Editing a minibinder against dTDP-4-dehydrorhamnose 3,5-epimerase

Target, dTDP-4-dehydrorhamnose 3,5-epimerase from the TACK group: MIFTETPLKDVFVIEIKKLTDERGFFARSWDKKIFEQNKLNSNLVQCNISFNAKKGTIRGMHFQKAPHEESKLVRCVKGSVYEVAVDLRVDSKTYLQWFGITLSSENLKMLYVPEGFALGFQTLEDNTELFYQMSHEYVPQSSNGIRWNDPKLNICWPLTPTIISEKDKQLQFVK

Starting binder: MKTREQKLRAVKWMLEDLKIIAKLLKEELEKPDISEEEREERIKAFEKQAQWREEAVKELLED

Predicted complex (target, then binder):
Amino acid sequence: MIFTETPLKDVFVIEIKKLTDERGFFARSWDKKIFEQNKLNSNLVQCNISFNAKKGTIRGMHFQKAPHEESKLVRCVKGSVYEVAVDLRVDSKTYLQWFGITLSSENLKMLYVPEGFALGFQTLEDNTELFYQMSHEYVPQSSNGIRWNDPKLNICWPLTPTIISEKDKQLQFVK
Amino acid sequence: MKTREQKLRAVKWMLEDLKIIAKLLKEELEKPDISEEEREERIKAFEKQAQWREEAVKELLED
Repeated sequence: MIFTETPLKDVFVIEIKKLTDERGFFARSWDKKIFEQNKLNSNLVQCNISFNAKKGTIRGMHFQKAPHEESKLVRCVKGSVYEVAVDLRVDSKTYLQWFGITLSSENLKMLYVPEGFALGFQTLEDNTELFYQMSHEYVPQSSNGIRWNDPKLNICWPLTPTIISEKDKQLQFVK
Repeated sequence: MKTREQKLRAVKWMLEDLKIIAKLLKEELEKPDISEEEREERIKAFEKQAQWREEAVKELLED
């Protein structure tokens, strides 16, 4: 695995190594010891599947409030997404900055996002599936978010949105 | 400290990803029902992201 820090501090793009033969490939997508060695949160508590039928679907921007903050490791297992992280750490050099990257089944890239960030995505293909790992369990009372079209963030989404849940449409703007 | 190989890898994917997003954005902006105001706003947001990546590449190459 190759770890490359993004312009957002503590956010990493992770590239896996494929072992390829005539059947396809094998790749390790997560290793506790390697994450510990790179000083990333290696506490794997929950894993989730997100299936999205339509291209242009937006989910986000989501996070959990203290004391239930989580880090996430996200990869695309089918199709492709534009995955976006927003730095919500008020003392950060990159506060309220965002970074987006294409994750796909073809590029096999993963995005590691530590505690203190909001996370969301837009699907770039129909029938797109994400797999993501969290360092903390889901706690509904701590669930929070920021609206996908927040004018202070000004996220550049590649496509016109097609589907956004009512809950996500009604998320607050950054204060 | 990042190795030379790590730095070049970061530069490569930052530029490749920006190219992919620019292509998708161009296709969206060419649709007939987009307003001139929306077109200008989306171009400006993309240019800001491109400038951010350019600065990140420069910092990466400076050590």

All structures and binding effects described here are computed predictions rather than measurements.

1. What happens when the starting binder, our first parent, takes leucine in place of Glu28 and arginine in place of Gln49? Result: Predicted affinity is far lower, so the parent stays. In the parent, Glu28 touches target Leu159 and hydrogen-bonds to target Thr160, while Gln49 rests against target Trp98. The new design cannot be placed reliably, and the edits' effects cannot be separated here.

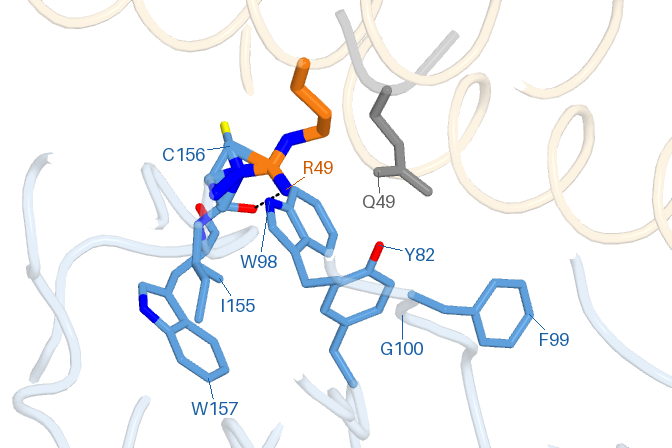
Arginine in place of Gln49 near target Trp98 and Cys156, with the old side chain gray, the new one orange and target residues blue. Dashes in these pictures mark polar contacts in a single prediction; some don't hold up in repeat predictions, and the text doesn't count them.

2. How does threonine in place of Ile21 fare? Result: Predicted affinity is about the same, and the parent is retained. Isoleucine meets target Tyr82 and Pro158, whereas the smaller threonine keeps only Tyr82. Contacts gained elsewhere may offset the loss.

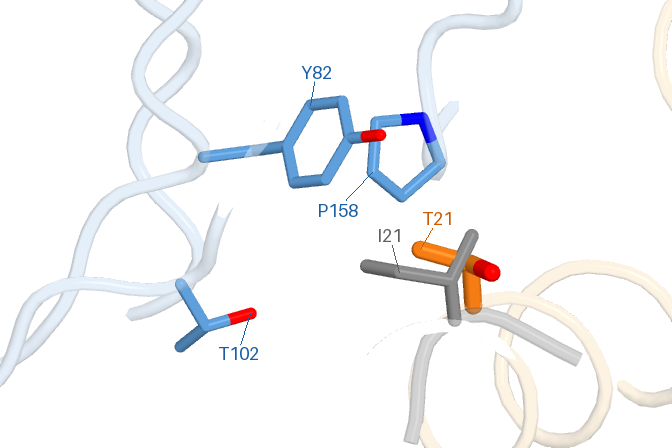
Threonine in place of Ile21, with target Tyr82, Thr102 and Pro158.

3. What about asparagine in place of Lys2? Result: The edit is predicted to leave binding much as it was, and is not kept. This loop lysine only grazes target Glu5, and asparagine finds no lasting partner, so little seems to be at stake.

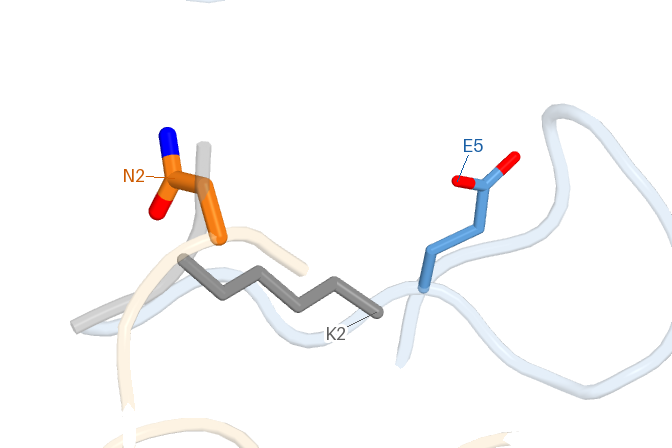
Asparagine in place of Lys2, with target Glu5.

4. What follows from glutamate in place of Asp17 and lysine in place of Gln49? Result: The pair is predicted to diminish binding and is dropped. Binder Asp17 lies against target Ile101 and hydrogen-bonds to target Thr102, including its backbone. Glutamate keeps the charge but may be too long, although no dependable complex emerges and the lysine could also be responsible.

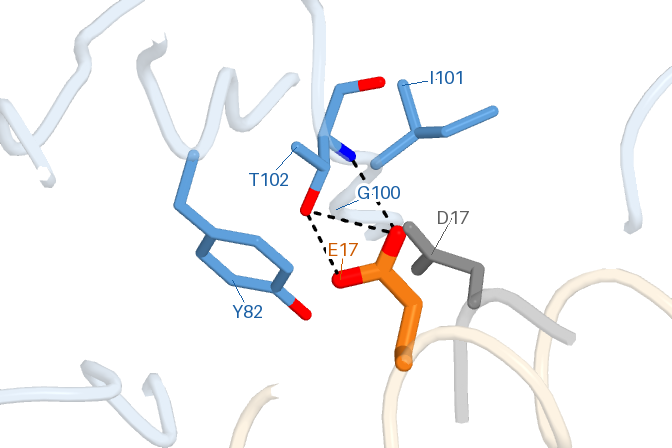
Glutamate in place of Asp17, with target Ile101 and Thr102.

5. And leucine in place of Gln6, tyrosine in place of Arg9 and glycine in place of Asp17? Result: Predicted affinity is much lower, and the parent stands. Tyrosine cannot reproduce Arg9's salt bridge to target Glu15, while glycine offers target Thr102 no side chain and may loosen the binder's first helix. With the design's position uncertain, these remain inferences.

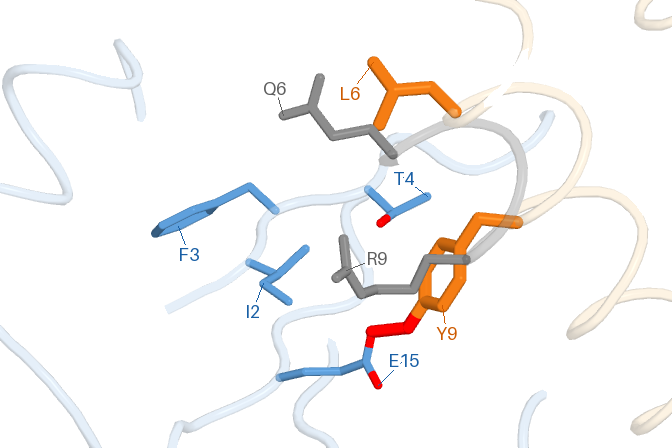
Tyrosine in place of Arg9 and leucine in place of Gln6, with target Ile2, Phe3 and Glu15.

6. What does leucine in place of Glu28 do alone? Result: It is predicted to diminish binding and is discarded. No reliable pose is found, but leucine's side chain cannot supply the hydrogen bonds to target Thr160. The larger loss in design 1 suggests that arginine at binder position 49 adds a cost.

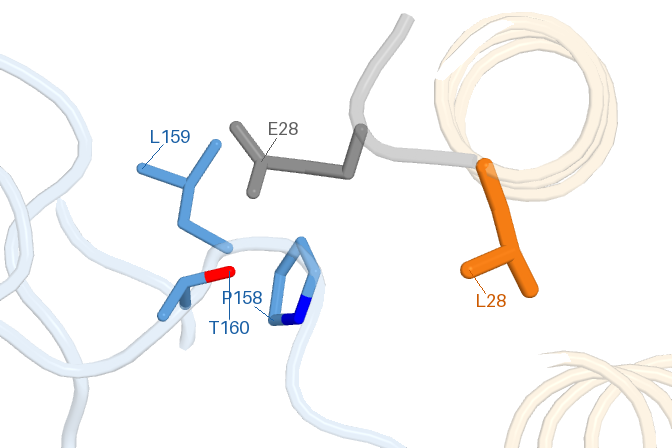
Leucine in place of Glu28, overlaid on the parent's pose, with target Leu159 and Thr160.

7. How about asparagine in place of Gln6, histidine in place of Asp17 and leucine in place of Ala45? Result: Together they are predicted to diminish binding sharply, so none is kept. Histidine may disturb the bonds to target Thr102, and leucine may crowd target Cys156, which Ala45 touches. There is no trustworthy pose to settle this.

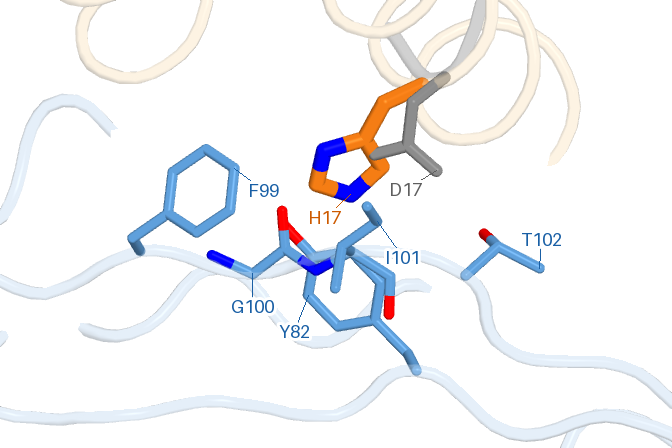
Histidine in place of Asp17, overlaid on the parent's pose, with target Ile101 and Thr102.

8. What comes of arginine in place of Asp17 and leucine in place of Ala56? Result: The design has far lower predicted affinity and is set aside. Arginine reverses the charge beside target Thr102, and leucine adds bulk where alanine meets target Pro7. Either could matter, as the bound arrangement is unresolved.

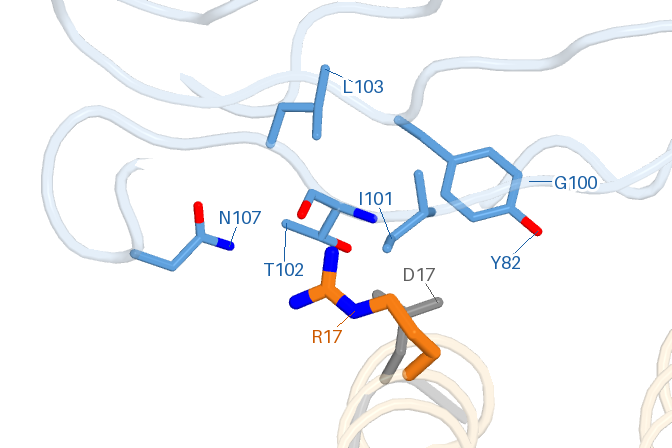
Arginine in place of Asp17, overlaid on the parent's pose, with target Ile101, Thr102 and Asn107.

9. What does asparagine in place of Trp52 do? Result: It is predicted to boost binding, and this design becomes the parent. Tryptophan leans on target Pro7, whereas asparagine only brushes target Trp98 and Cys156. Binder Lys48 now touches target Cys156 and binder Gln49 hydrogen-bonds to its backbone, though other contacts lapse. Removing the large ring may let the second helix settle differently.

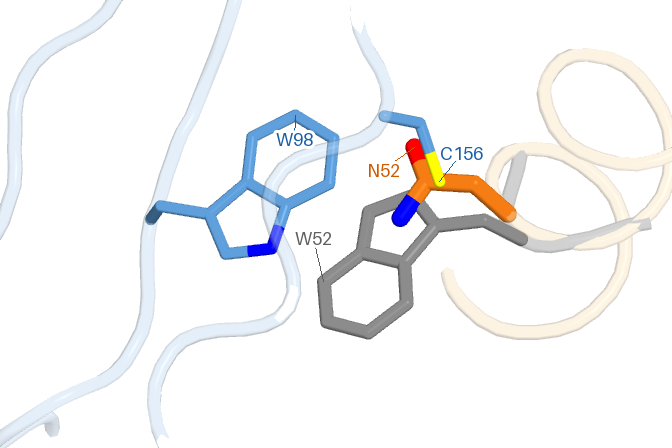
Asparagine in place of Trp52, with the old binder overlaid on the new pose, beside target Trp98 and Cys156.

10. How does asparagine in place of Gln6 fare alone? Result: Predicted affinity is essentially unchanged, so glutamine stays. It scarcely reaches target Thr4, and the shorter asparagine holds no steady contact, suggesting a peripheral position.

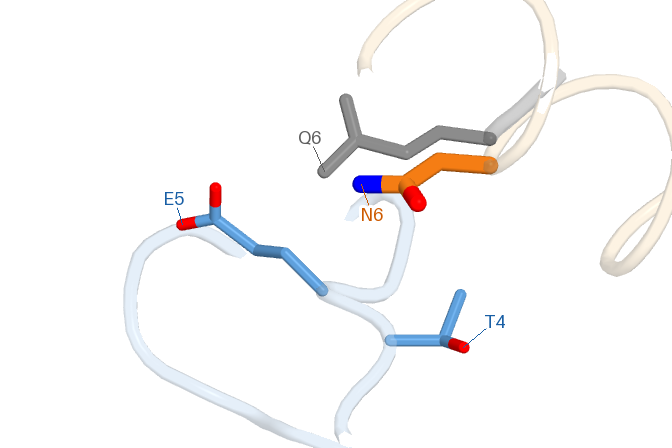
Asparagine in place of Gln6, with target Thr4 and Glu5.

11. What about histidine in place of Arg9, asparagine in place of Glu28 and isoleucine in place of Lys48? Result: Predicted affinity is far lower, and the edits are dropped. In this parent, Arg9 and Glu28 form salt bridges with target Glu15 and Lys55 respectively, and Lys48 meets target Cys156. Losing those charges may explain the fall, but the new pose is uncertain.

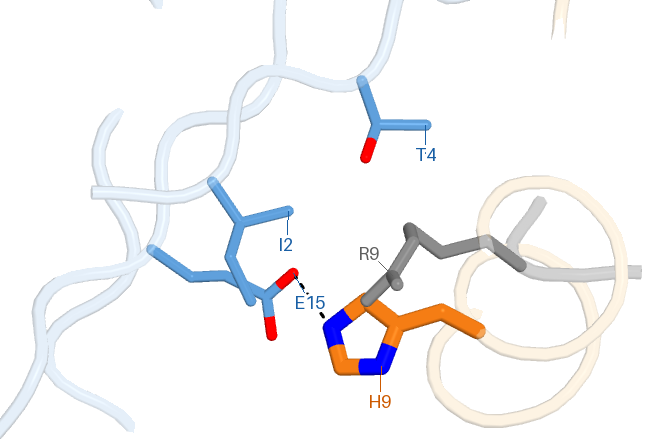
Histidine in place of Arg9, with target Ile2, Thr4 and Glu15.

12. What happens with phenylalanine in place of Trp13? Result: Predicted affinity is higher, and the edit is carried forward. Both rings lie against target Val13, Phe99 and Ile101, but phenylalanine trades target Lys109 for Thr4. The smaller ring may fit this largely nonpolar strand surface better. Binder Glu38 also gains a hydrogen bond to target Thr160.

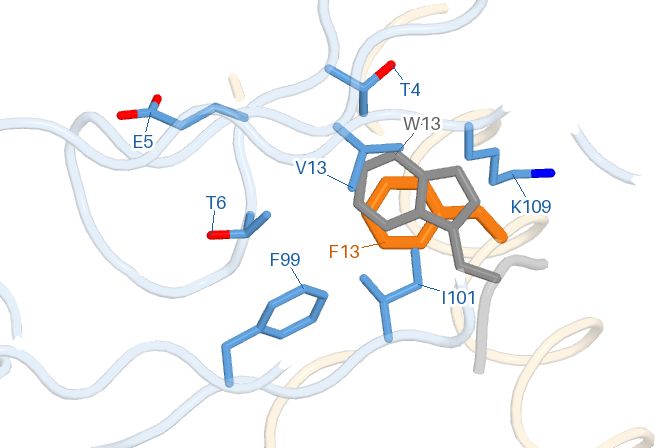
Phenylalanine in place of Trp13, with target Thr4, Val13, Phe99 and Ile101.

13. And isoleucine in place of Ala10 with tyrosine in place of Met14? Result: The pair is predicted to boost binding and joins the parent. Both old side chains hardly reach the target. Now Ile10 sits against target Thr6 and Pro7, and Tyr14 against target Phe99. Fuller packing plausibly outweighs contacts lost by binder Ile21 and Glu28, though neither edit can be credited alone.

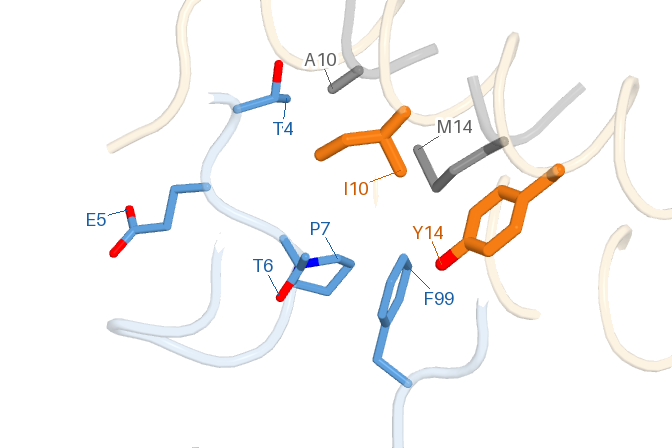
Isoleucine in place of Ala10 and tyrosine in place of Met14, with target Thr6, Pro7 and Phe99.

14. What follows from glutamine in place of Asp17, tyrosine in place of Lys48 and leucine in place of Asn52? Result: They are predicted to diminish binding greatly, and the parent remains. Gln17 still touches target Ile101 but lacks the hydrogen bonds to target Thr102. The binder shifts, and its positions 48 and 52 both leave target Cys156. Any of these changes could contribute.

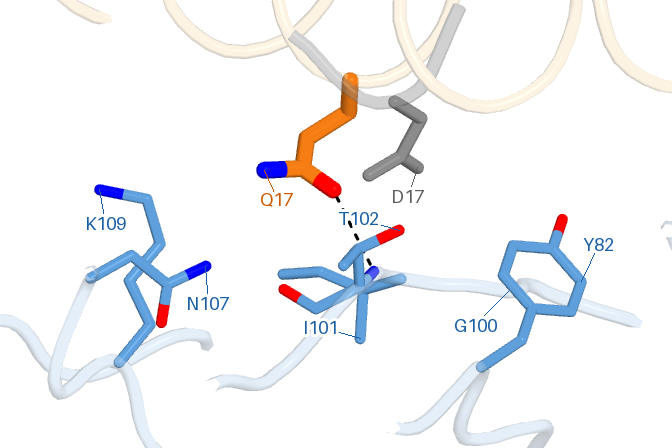
Glutamine in place of Asp17, with target Ile101 and Thr102.

15. How about methionine in place of Phe13, histidine in place of Glu16 and leucine in place of Ile21? Result: Predicted affinity is lower, so none is adopted. Methionine keeps target Val13 and Ile101 but loses target Thr4, Glu15 and Lys109, and histidine gives up Glu16's salt bridge to that lysine. These losses may outweigh leucine's added contact with target Tyr82.

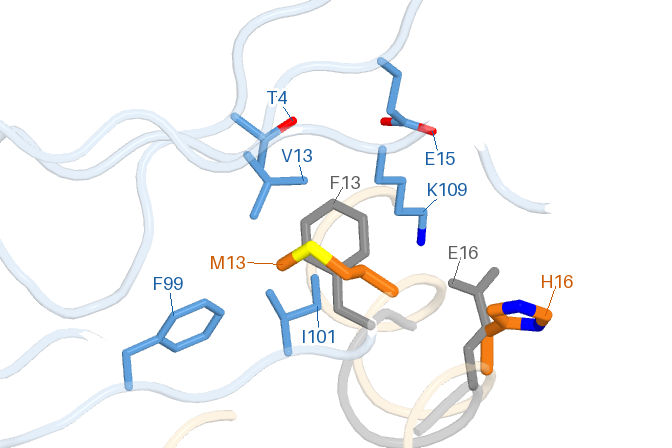
Methionine in place of Phe13 and histidine in place of Glu16, with target Val13, Ile101 and Lys109.

16. What comes of valine in place of Ile20, proline in place of Phe46 and alanine in place of Gln49? Result: With higher predicted affinity, this design becomes the parent. Val20 eases away from target Thr102, and position 46, previously without a steady partner, skims target Pro158. Ala49 meets that target proline, giving up hydrogen bonds to the backbone of target Cys156 and Trp157. Binder Arg53 now engages target Tyr82 and Cys156, so the smaller side chains may jointly reseat the second helix, despite proline's tendency to disrupt helices.

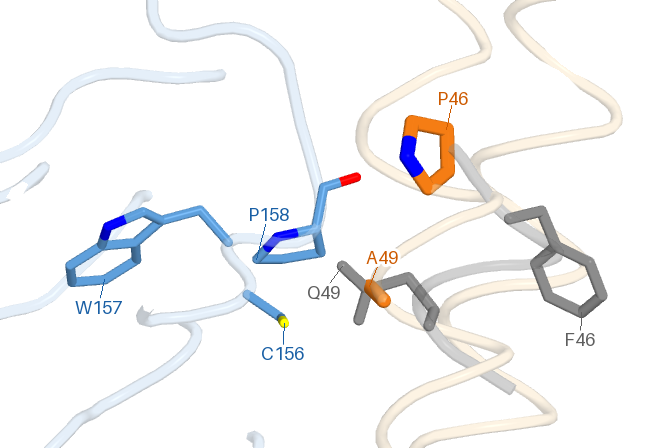
Alanine in place of Gln49 and proline in place of Phe46, with target Cys156, Trp157 and Pro158.

17. What about phenylalanine in place of Asp17, arginine in place of Lys48 and alanine in place of Arg53? Result: The combination is predicted to diminish binding and is not kept. Phe17 reaches target Tyr82 and Pro158 but forfeits the bonds to target Thr102. Arg48 gains target Trp98 but loses a hydrogen bond to target Asn154, and Ala53 holds no lasting contact. The new packing probably cannot repay the lost hydrogen bonds.

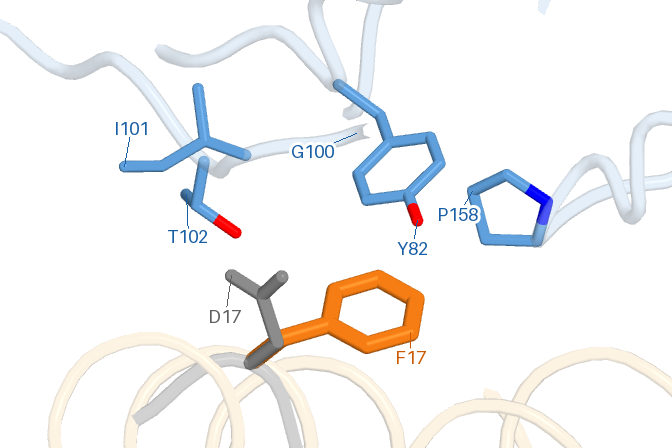
Phenylalanine in place of Asp17, with target Tyr82, Thr102 and Pro158.

Design 16 is the best overall, with a confidently modelled interface and far higher predicted affinity than the start. It carries the new residues Ile10, Phe13, Tyr14, Val20, Pro46, Ala49 and Asn52.

Final binder: MKTREQKLRIVKFYLEDLKVIAKLLKEELEKPDISEEEREERIKAPEKAAQNREEAVKELLED

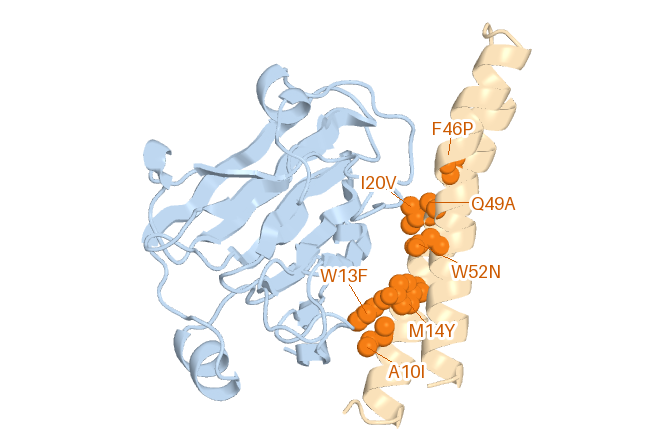
The final complex, with the target pale blue, the binder pale orange and side chains that differ from the start as orange spheres.

What, then, does this target want? On the binder's first helix, the predictions favor phenylalanine at position 13 over target Val13 and Ile101, together with the pairing of a branched nonpolar residue at 10 by target Pro7 and an aromatic at 14 by target Phe99. They favor keeping Asp17 to hydrogen-bond with target Thr102. Binder Glu16 and Glu27 supply salt bridges to target Lys109 and Lys55.

On the second helix, the predictions favor asparagine over tryptophan at 52, and a small residue at 49 facing target Pro158, in company with Val20 and Pro46. Long hydrogen-bond donors complete the interface, with Lys48 reaching target Asn154 and Arg53 reaching target Tyr82 and Cys156.

The predictions argue against leucine at binder position 28 and, less directly, against a positive charge at 49 or the loss of Arg9 or Arg53. Every design that replaces Asp17 has lower predicted affinity, although each carries other edits too.